User: My target is an HpcH/HpaI aldolase/citrate lyase domain-containing protein from Collinsella.

Target: METTARGDVPKTLQTIAYISIPKSADLEFLLWDLQDAIAAYAQISGTALPHPVDLEADDAGSVAGTADGIVFAVEDAPNDEAMAPIEQVLDRFGGAGTRAYVVAQADIGGLERAHELVVRLRAACDLRGLSWCGGVVACTGSGIAALRHSPRMGLLRRPFSEAMDKLVGAVRMGCSVEHAQRLGGGNAANVDADGMVCAEPAVPAPIWRGVLKRLGAHAQTKI

Starting minibinder: MGELTEDDVLEYLFGDKEDKPTLKKKIREDSKGSGLSDKQIDRIVDIILEVKAETDKPIEELLEK

In silico complex, binder last:
Amino acid sequence: METTARGDVPKTLQTIAYISIPKSADLEFLLWDLQDAIAAYAQISGTALPHPVDLEADDAGSVAGTADGIVFAVEDAPNDEAMAPIEQVLDRFGGAGTRAYVVAQADIGGLERAHELVVRLRAACDLRGLSWCGGVVACTGSGIAALRHSPRMGLLRRPFSEAMDKLVGAVRMGCSVEHAQRLGGGNAANVDADGMVCAEPAVPAPIWRGVLKRLGAHAQTKI
Amino acid sequence: MGELTEDDVLEYLFGDKEDKPTLKKKIREDSKGSGLSDKQIDRIVDIILEVKAETDKPIEELLEK
């Protein structure tokens, strides 16, 4: 059995396309956190930063044809409506083994439904010849963008930041999340069968929801 | 969190400043009938206090511009 479309072979990515589907403050925050962390690791290690491209700003689609990696952030939706816009974006890639990474935002306690979405995303990538590399399921519920000024490794953000750091490793190596974890001298115990690292809040849901609601409302108030 | 509501949590986090013993007592009283053990309630109090400390600084920064 041969799986040449998998991201098991490291590949230095030169250009990575980023997009949130749909456009939302939460998904944009998650992609921002990832890109910020990739940049920090490249600077610390003295390595080149893959050129990031906002796919939303790609007027002629020329960037999609040249990107060797895509990171797409998606919301977990309960039905097939979520897949059509995602598939339209994925159709823009030529299928030349472009590394595909995902950040899936899910509800608190929504891992089972998020798994169903991930299975569909993987299939959509495979159908188009993309190299599925996995990613992160972030069970944040709505409003995670409110934590943008909170400490990245504080109690609130740490589970998600740690999961994102595993995705950072994979993107920097240009391979699957599972393979990057194995290359890092560990095992892939925290990576599921579809290559995803799943993160949930470290605090009970009422506390989590209350914090996100209050900080979100506060952030909208200008001084 | 059987008896504790989102509104209760918001009051603990963002209400008037209260010292730790007073806040702990309030949370314990509000948690009666929830089925939570004393140990679980102590953990919830510690979480709320740690969260409050983490969130107070970002709010001040936002208000400052």
């Amino acid at each position: 059995m041969e799986t040449t479309a998998r991201g098991d072979v490291p590949k230095t990515l030169q250009t990575i396309a980023y997009i949130s589907i749909p456009k939302s403050a939460d998904l944009e925050f998650l992609l921002w956190d990832l890109q910020d962390a990739i940049a920090a690791y490249a600077q610390i290690s003295g390595t080149a930063l893959p050129h990031p491209v906002d796919l939303e700003a790609d007027d002629a689609g020329s960037v999609a044809g040249t990107a060797d990696g895509i990171v797409f952030a998606v919301e977990d939706a309960p039905n097939d409506e979520a897949m059509a816009p995602i598939e339209q974006v994925l159709d823009r890639f030529g299928g030349a083994g472009t590394r595909a990474y995902v950040v899936a935002q899910a509800d608190i306690g929504g891992l089972e439904r998020a798994h169903e979405l991930v299975v569909r995303l993987r299939a959509a990538c495979d159908l188009r010849g993309l190299s599925w590399c996995g990613g992160v399921v972030a069970c944040t519920g709505s409003g995670i963008a409110a934590l943008r000024h909170s400490p990245r490794m504080g109690l609130l953000r740490r589970p998600f930041s740690e999961a994102m750091d595993k995705l950072v490793g994979a993107v920097r190596m240009g391979c699957s999340v599972e393979h990057a974890q194995r290359l890092g001298g560990g095992n892939a115990a925290n990576v599921d069968a579809d290559g995803m690292v799943c993160a949930e809040p470290a605090v009970p849901a009422p506390i989590w929801r209350g914090v996100l609601k209050r900080l979100g409302a506060h952030a909208q108030t200008k001084i | 969190m059987g008896e504790l509501t989102e509104d209760d949590v918001l009051e603990y986090l963002f209400g008037d400043k209260e010292d730790k013993p007073t806040l702990k007592k309030k949370i314990r009283e509000d948690s009666k009938g929830s089925g939570l053990s004393d140990k679980q309630i102590d953990r919830i109090v510690d979480i709320i206090l740690e969260v409050k400390a983490e969130t107070d600084k970002p709010i001040e920064e936002l208000l400052e511009k």

How does this design sit?

Reply: Binder positions run to 65, so higher numbers are the target's. Binder helix 1 lays E6, V9, L10 and F14 along a target helix, from P206 to R214. Helix 3 meets that helix and the loops around L155 and V203, while P58 reaches H149 and I59 reaches H218. All structures and outcomes here are computed, with no lab measurement.

User: T55, in helix 3, touches L215. Does the T55A variant hold the target more tightly?

Reply: It is predicted to, and becomes the baseline. The binder shifts, and A55 rests against H218 with a backbone hydrogen bond. The smaller side chain may permit that approach.

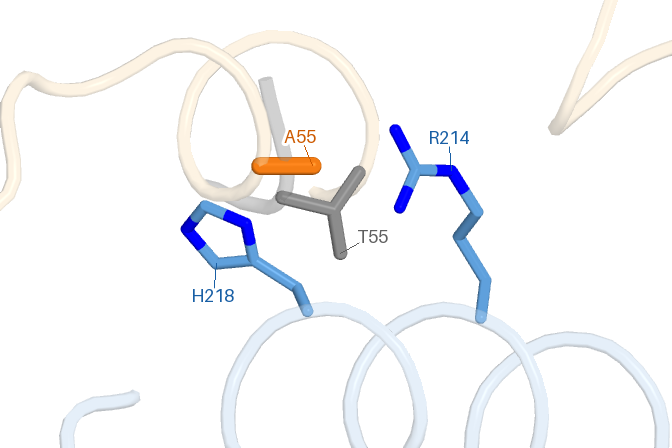
T55A near target R214 and H218, with the old binder overlaid on the new pose (old side chain gray, new orange, target blue). Throughout, dashed lines are the polar contacts of just the one model drawn; the text goes by what most predictions agree on, which may be fewer bonds.

User: L10 touches G210 and K213, while L62, in helix 4, grazes H149 and H218. Is L10F with L62I likely to hurt the interaction?

Reply: Yes, predicted binding weakens, so the baseline stays. I62 settles against H218, but F10 loses the leucine's contacts. A rigid ring may fit poorly over G210, where glycine leaves the backbone exposed.

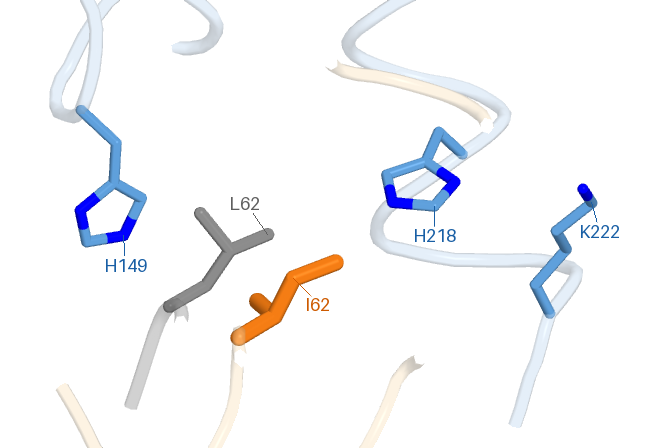
L62I near target H149, H218 and K222.

User: In helix 3, D46 has no lasting contact, and V51 meets V211, R214 and L215. Is binding enhanced by D46V with V51E?

Reply: No, it is predicted to fall sharply, and both are dropped. The binder cannot be placed reliably. Putting a charge against greasy V211 and L215 is a plausible cause, though D46V may contribute.

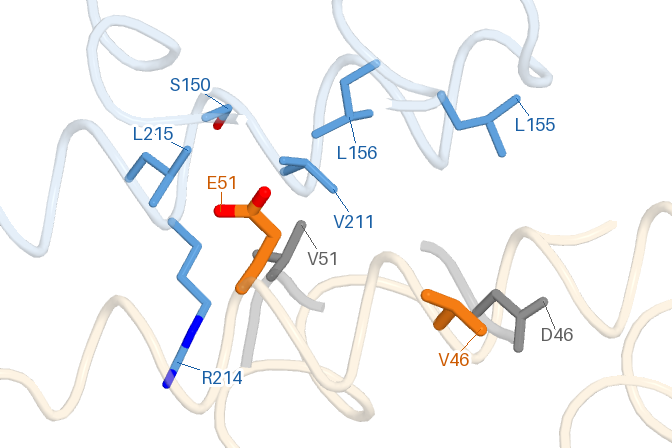
V51E and D46V, with target L155, L156, V211, R214 and L215.

User: F14 touches R214 and A217, while L63 in helix 4 and terminal K65 have no steady partner. Do F14Y, L63E and K65Q tighten the grip?

Reply: Yes, greatly in the prediction, making this the baseline. Y14 keeps R214, E63 reaches H149, and I59 adds A219. Glutamate may suit the polar histidine better than leucine does, but no single change can be credited.

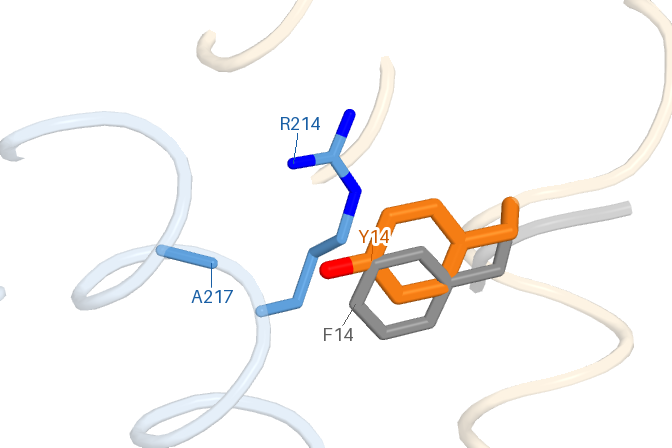
F14Y near target R214 and A217.

User: L10 lies against G210 and K213, and L62 and E63 against H149. Would L10F, L62R and E63R hurt?

Reply: Yes, the modelled loss is large, and none is kept. R62 hydrogen-bonds to H218, but F10 disengages, R63 only brushes H149, and E6 loses a salt bridge to K213. Added positive charge may be unwelcome near this basic helix.

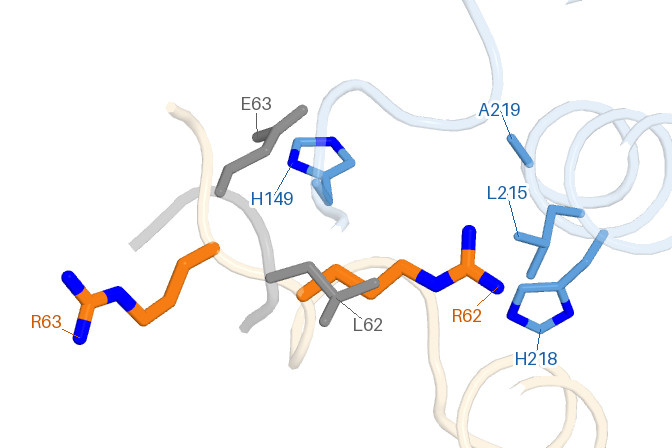
L62R and E63R, with target H149, L215, H218 and A219.

User: I59, in helix 4, contacts H218 and A219. Does I59E enhance binding?

Reply: No, predicted binding is diminished, so isoleucine stays. E59 merely skims I223, and K57 loses its backbone hydrogen bond to H218. This spot seems to prefer a nonpolar side chain.

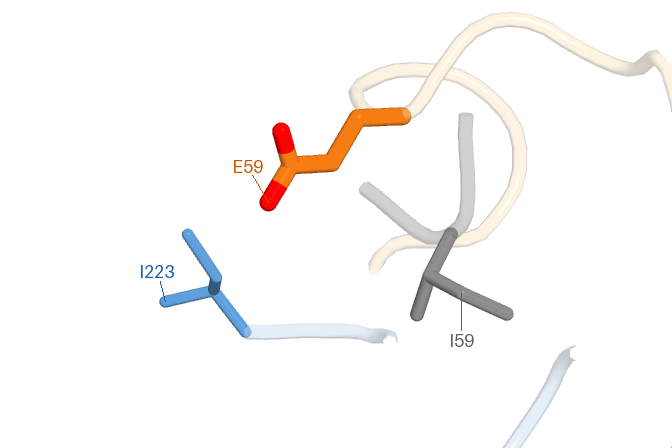
I59E near target I223, with the old binder overlaid on the new pose.

User: L10 covers G210 and K213. E54, in helix 3, hydrogen-bonds to S150 and touches L215. Does L10M with E54D hold on more tightly?

Reply: No, the computed grip loosens greatly, and the baseline stands. Both new side chains make only faint contact, and the S150 bond disappears. Aspartate, one carbon shorter, probably cannot reach, while flexible methionine may sit less snugly.

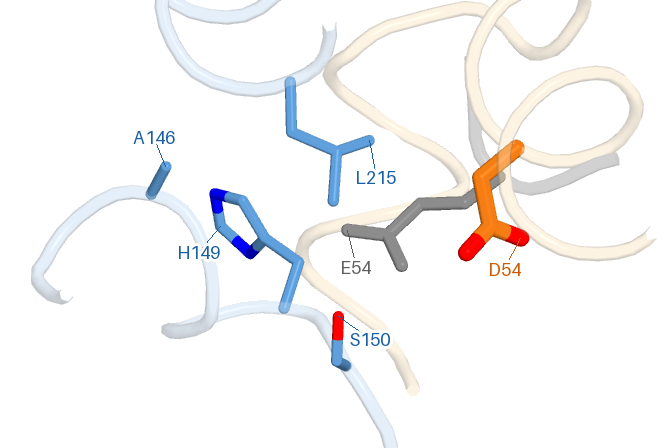
E54D near target A146, H149, S150 and L215.

User: L36, in a loop, has no regular contact. Is L36Y likely to do harm?

Reply: No, the predicted interaction stays about the same, and the baseline keeps leucine. Y36 meets P204 and R43 hydrogen-bonds to the A202 backbone, without evident benefit.

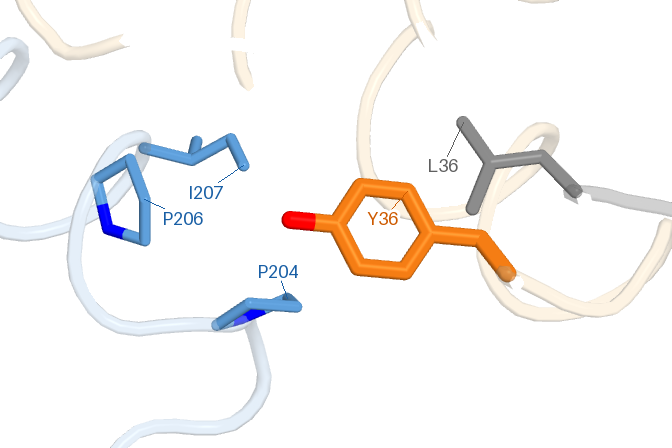
L36Y near target P204, P206 and I207.

User: I47, in helix 3, sits against L155, L156 and V203, while E60 in helix 4 lacks a stable partner. Is binding enhanced by I47V with E60D?

Reply: Yes, predicted binding improves, and this becomes the baseline. V47 keeps the same partners, D60 grazes I223, I44 gains P204 and V51 gains L156. Valine may let the helix nestle closer, though neither change is tested alone.

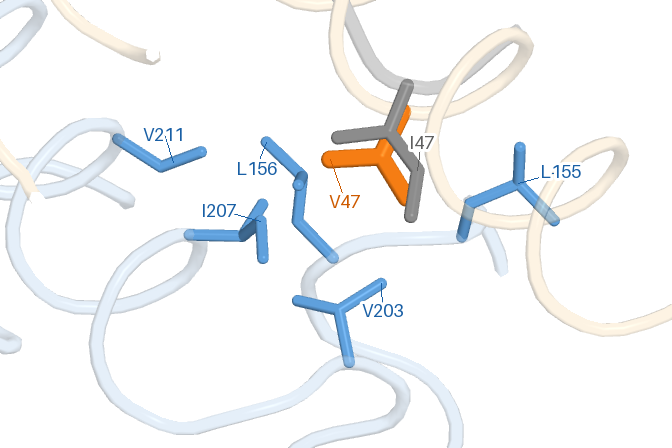
I47V near target L155, L156, V203, I207 and V211.

User: L10 touches G210 and K213, E50 in helix 3 touches L155, and A55 brushes R214 and H218. Do L10F, E50D and A55V strengthen the hold?

Reply: No, the modelled hold is much weaker, so all are discarded. F10 meets K213 and R214, D50 and V55 make only glancing contacts, and E54 loses S150 and L215. Extra bulk at 55 may displace its neighbor.

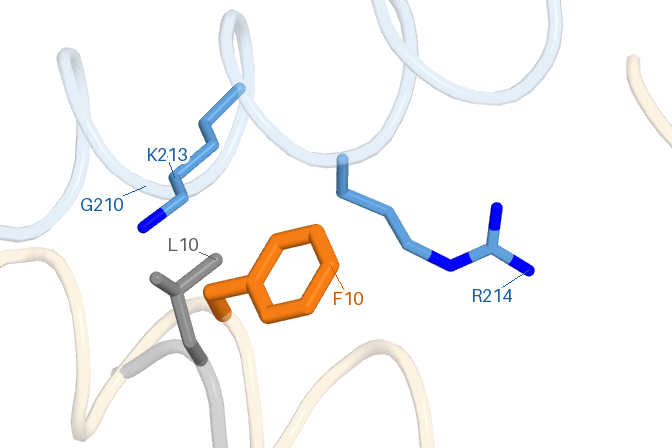
L10F near target G210, K213 and R214.

User: E6, in helix 1, lies against R209. Would E6Q hurt the interaction?

Reply: Yes, it is expected to, so glutamate stays. Q6 only skims K213, and L10 loses G210 and K213. Glutamine is similar in size, which suggests the negative charge holds helix 1 near these basic residues.

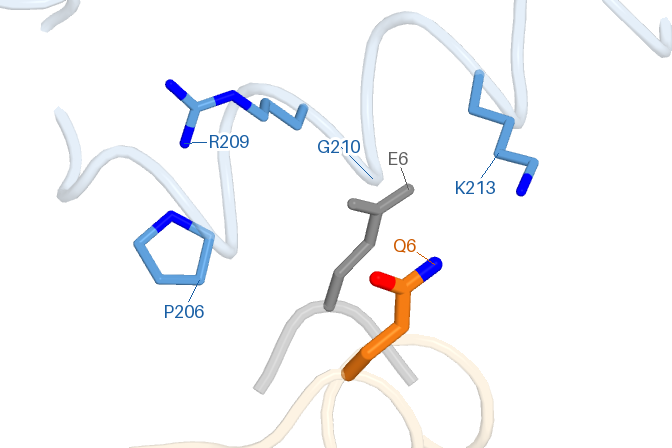
E6Q near target P206, R209, G210 and K213.

User: I48, in helix 3, now has no persistent contact. Does I48V enhance binding?

Reply: No, predicted binding is essentially unaltered, and the baseline stays. V48 also remains off the target, which may be why trimming it matters little.

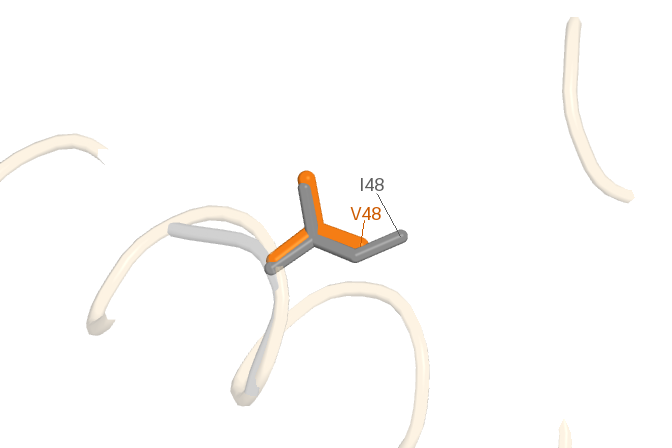
I48V, with no target residue close enough to draw.

User: L13, in helix 1, touches G210 and R214, E54 meets S150 and L215, and E63 meets H149. Do L13F, E54D and E63Y give a tighter grip?

Reply: No, the predicted grip loosens, and none carries forward. F13 adds I207, V211 and a backbone hydrogen bond to R214, and Y63 keeps H149. However, D54 loses S150, and E6 and L10 lose their partners, which may outweigh the gains.

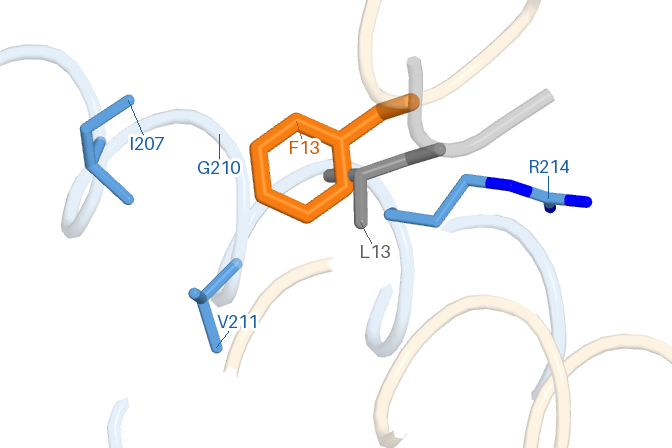
L13F near target I207, G210, V211 and R214.

User: D46 grazes L155, E54 bonds to S150, and I59 touches A219. Are D46T, E54Q and I59H likely to hurt?

Reply: Yes, computed binding declines, leaving the baseline unchanged. T46 rests on L155 and Q54 keeps the S150 bond, but H59 gives up A219 and only brushes H218. Losing either the charge at 54 or the nonpolar contact at 59 could be responsible.

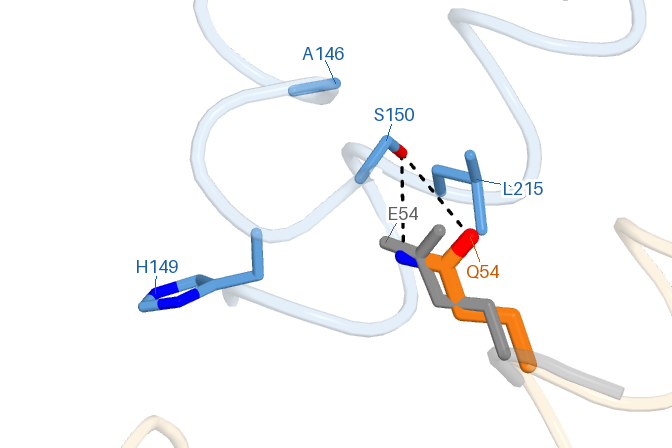
E54Q near target A146, H149, S150 and L215.

User: L36 lightly contacts P204, as D46 does L155. Is binding enhanced by L36F with D46A?

Reply: No, it is diminished in the prediction, and neither is kept. F36 leans on P204 and A46 still grazes L155, while V47 loses L156 and E50 loses L155. The contacts at the changed positions do not explain the decline.

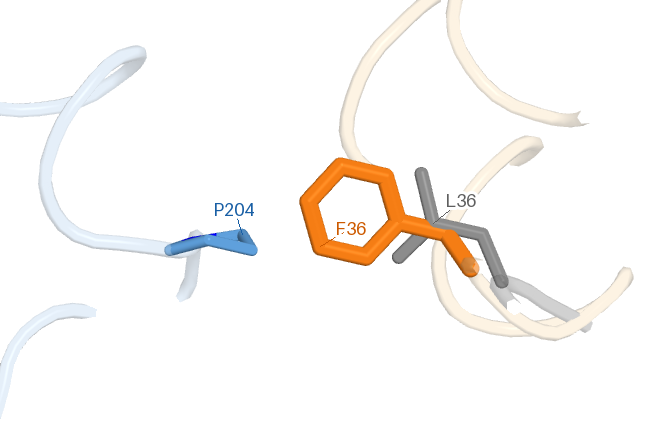
L36F near target P204.

User: L4, in the loop before helix 1, touches I207, and E6 touches R209. Does L4Y with E6L hold the target more tightly?

Reply: No, the predicted grip is far looser, and both are rejected. No dependable placement emerges. Removing the charge at 6 may matter, as with E6Q, but tyrosine's share is unknown.

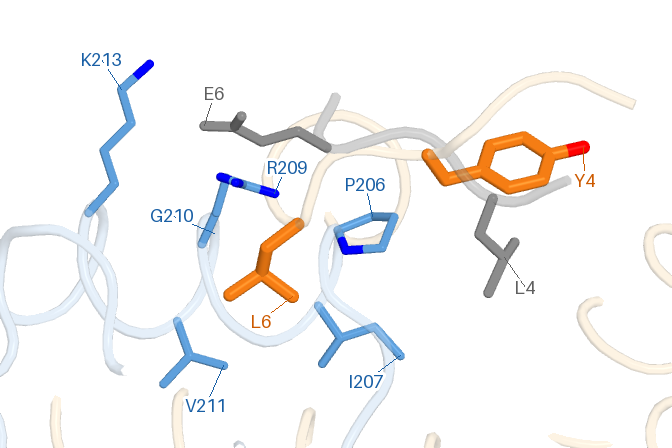
E6L and L4Y, with target P206, I207, R209, G210 and K213.

User: Which design comes out best overall?

Reply: The one carrying F14Y, I47V, T55A, E60D, L63E and K65Q. It is predicted to bind far better than the start, with a confidently modelled interface.

Final design: MGELTEDDVLEYLYGDKEDKPTLKKKIREDSKGSGLSDKQIDRIVDVILEVKAEADKPIDELEEQ

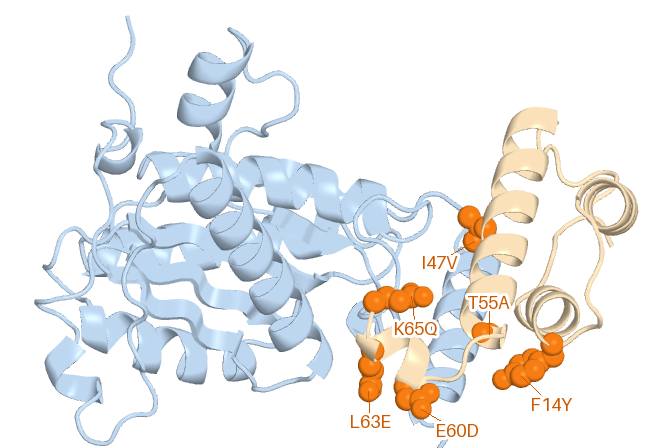
The final complex, with the target pale blue, the binder pale orange and side chains that differ from the start as orange spheres.

User: What does this target want from a binder?

Reply: The predictions favor compact nonpolar side chains bordered by acidic ones. L4, V9, L10, L13 and Y14 follow the target helix from I207 to R214. I44, V47 and V51 cover the hydrophobic surface around L155, L156, V203 and V211, and I59 meets A219.

Around that core, they favor glutamate at 6 near R209, at 54 where it can reach S150, and possibly at 63 beside H149. Single changes support an acid at 6, a small residue at 55 and a nonpolar one at 59. The other preferences rest on contacts or combined changes and are less certain.

The predictions argue against neutralizing E6 or making position 59 acidic. More tentatively, they disfavor a charge at 51, shortening E54, replacing L10 with phenylalanine or methionine, and arginines at 62 and 63. Aromatic rings at 36 add contact with P204 but bring no predicted gain in binding.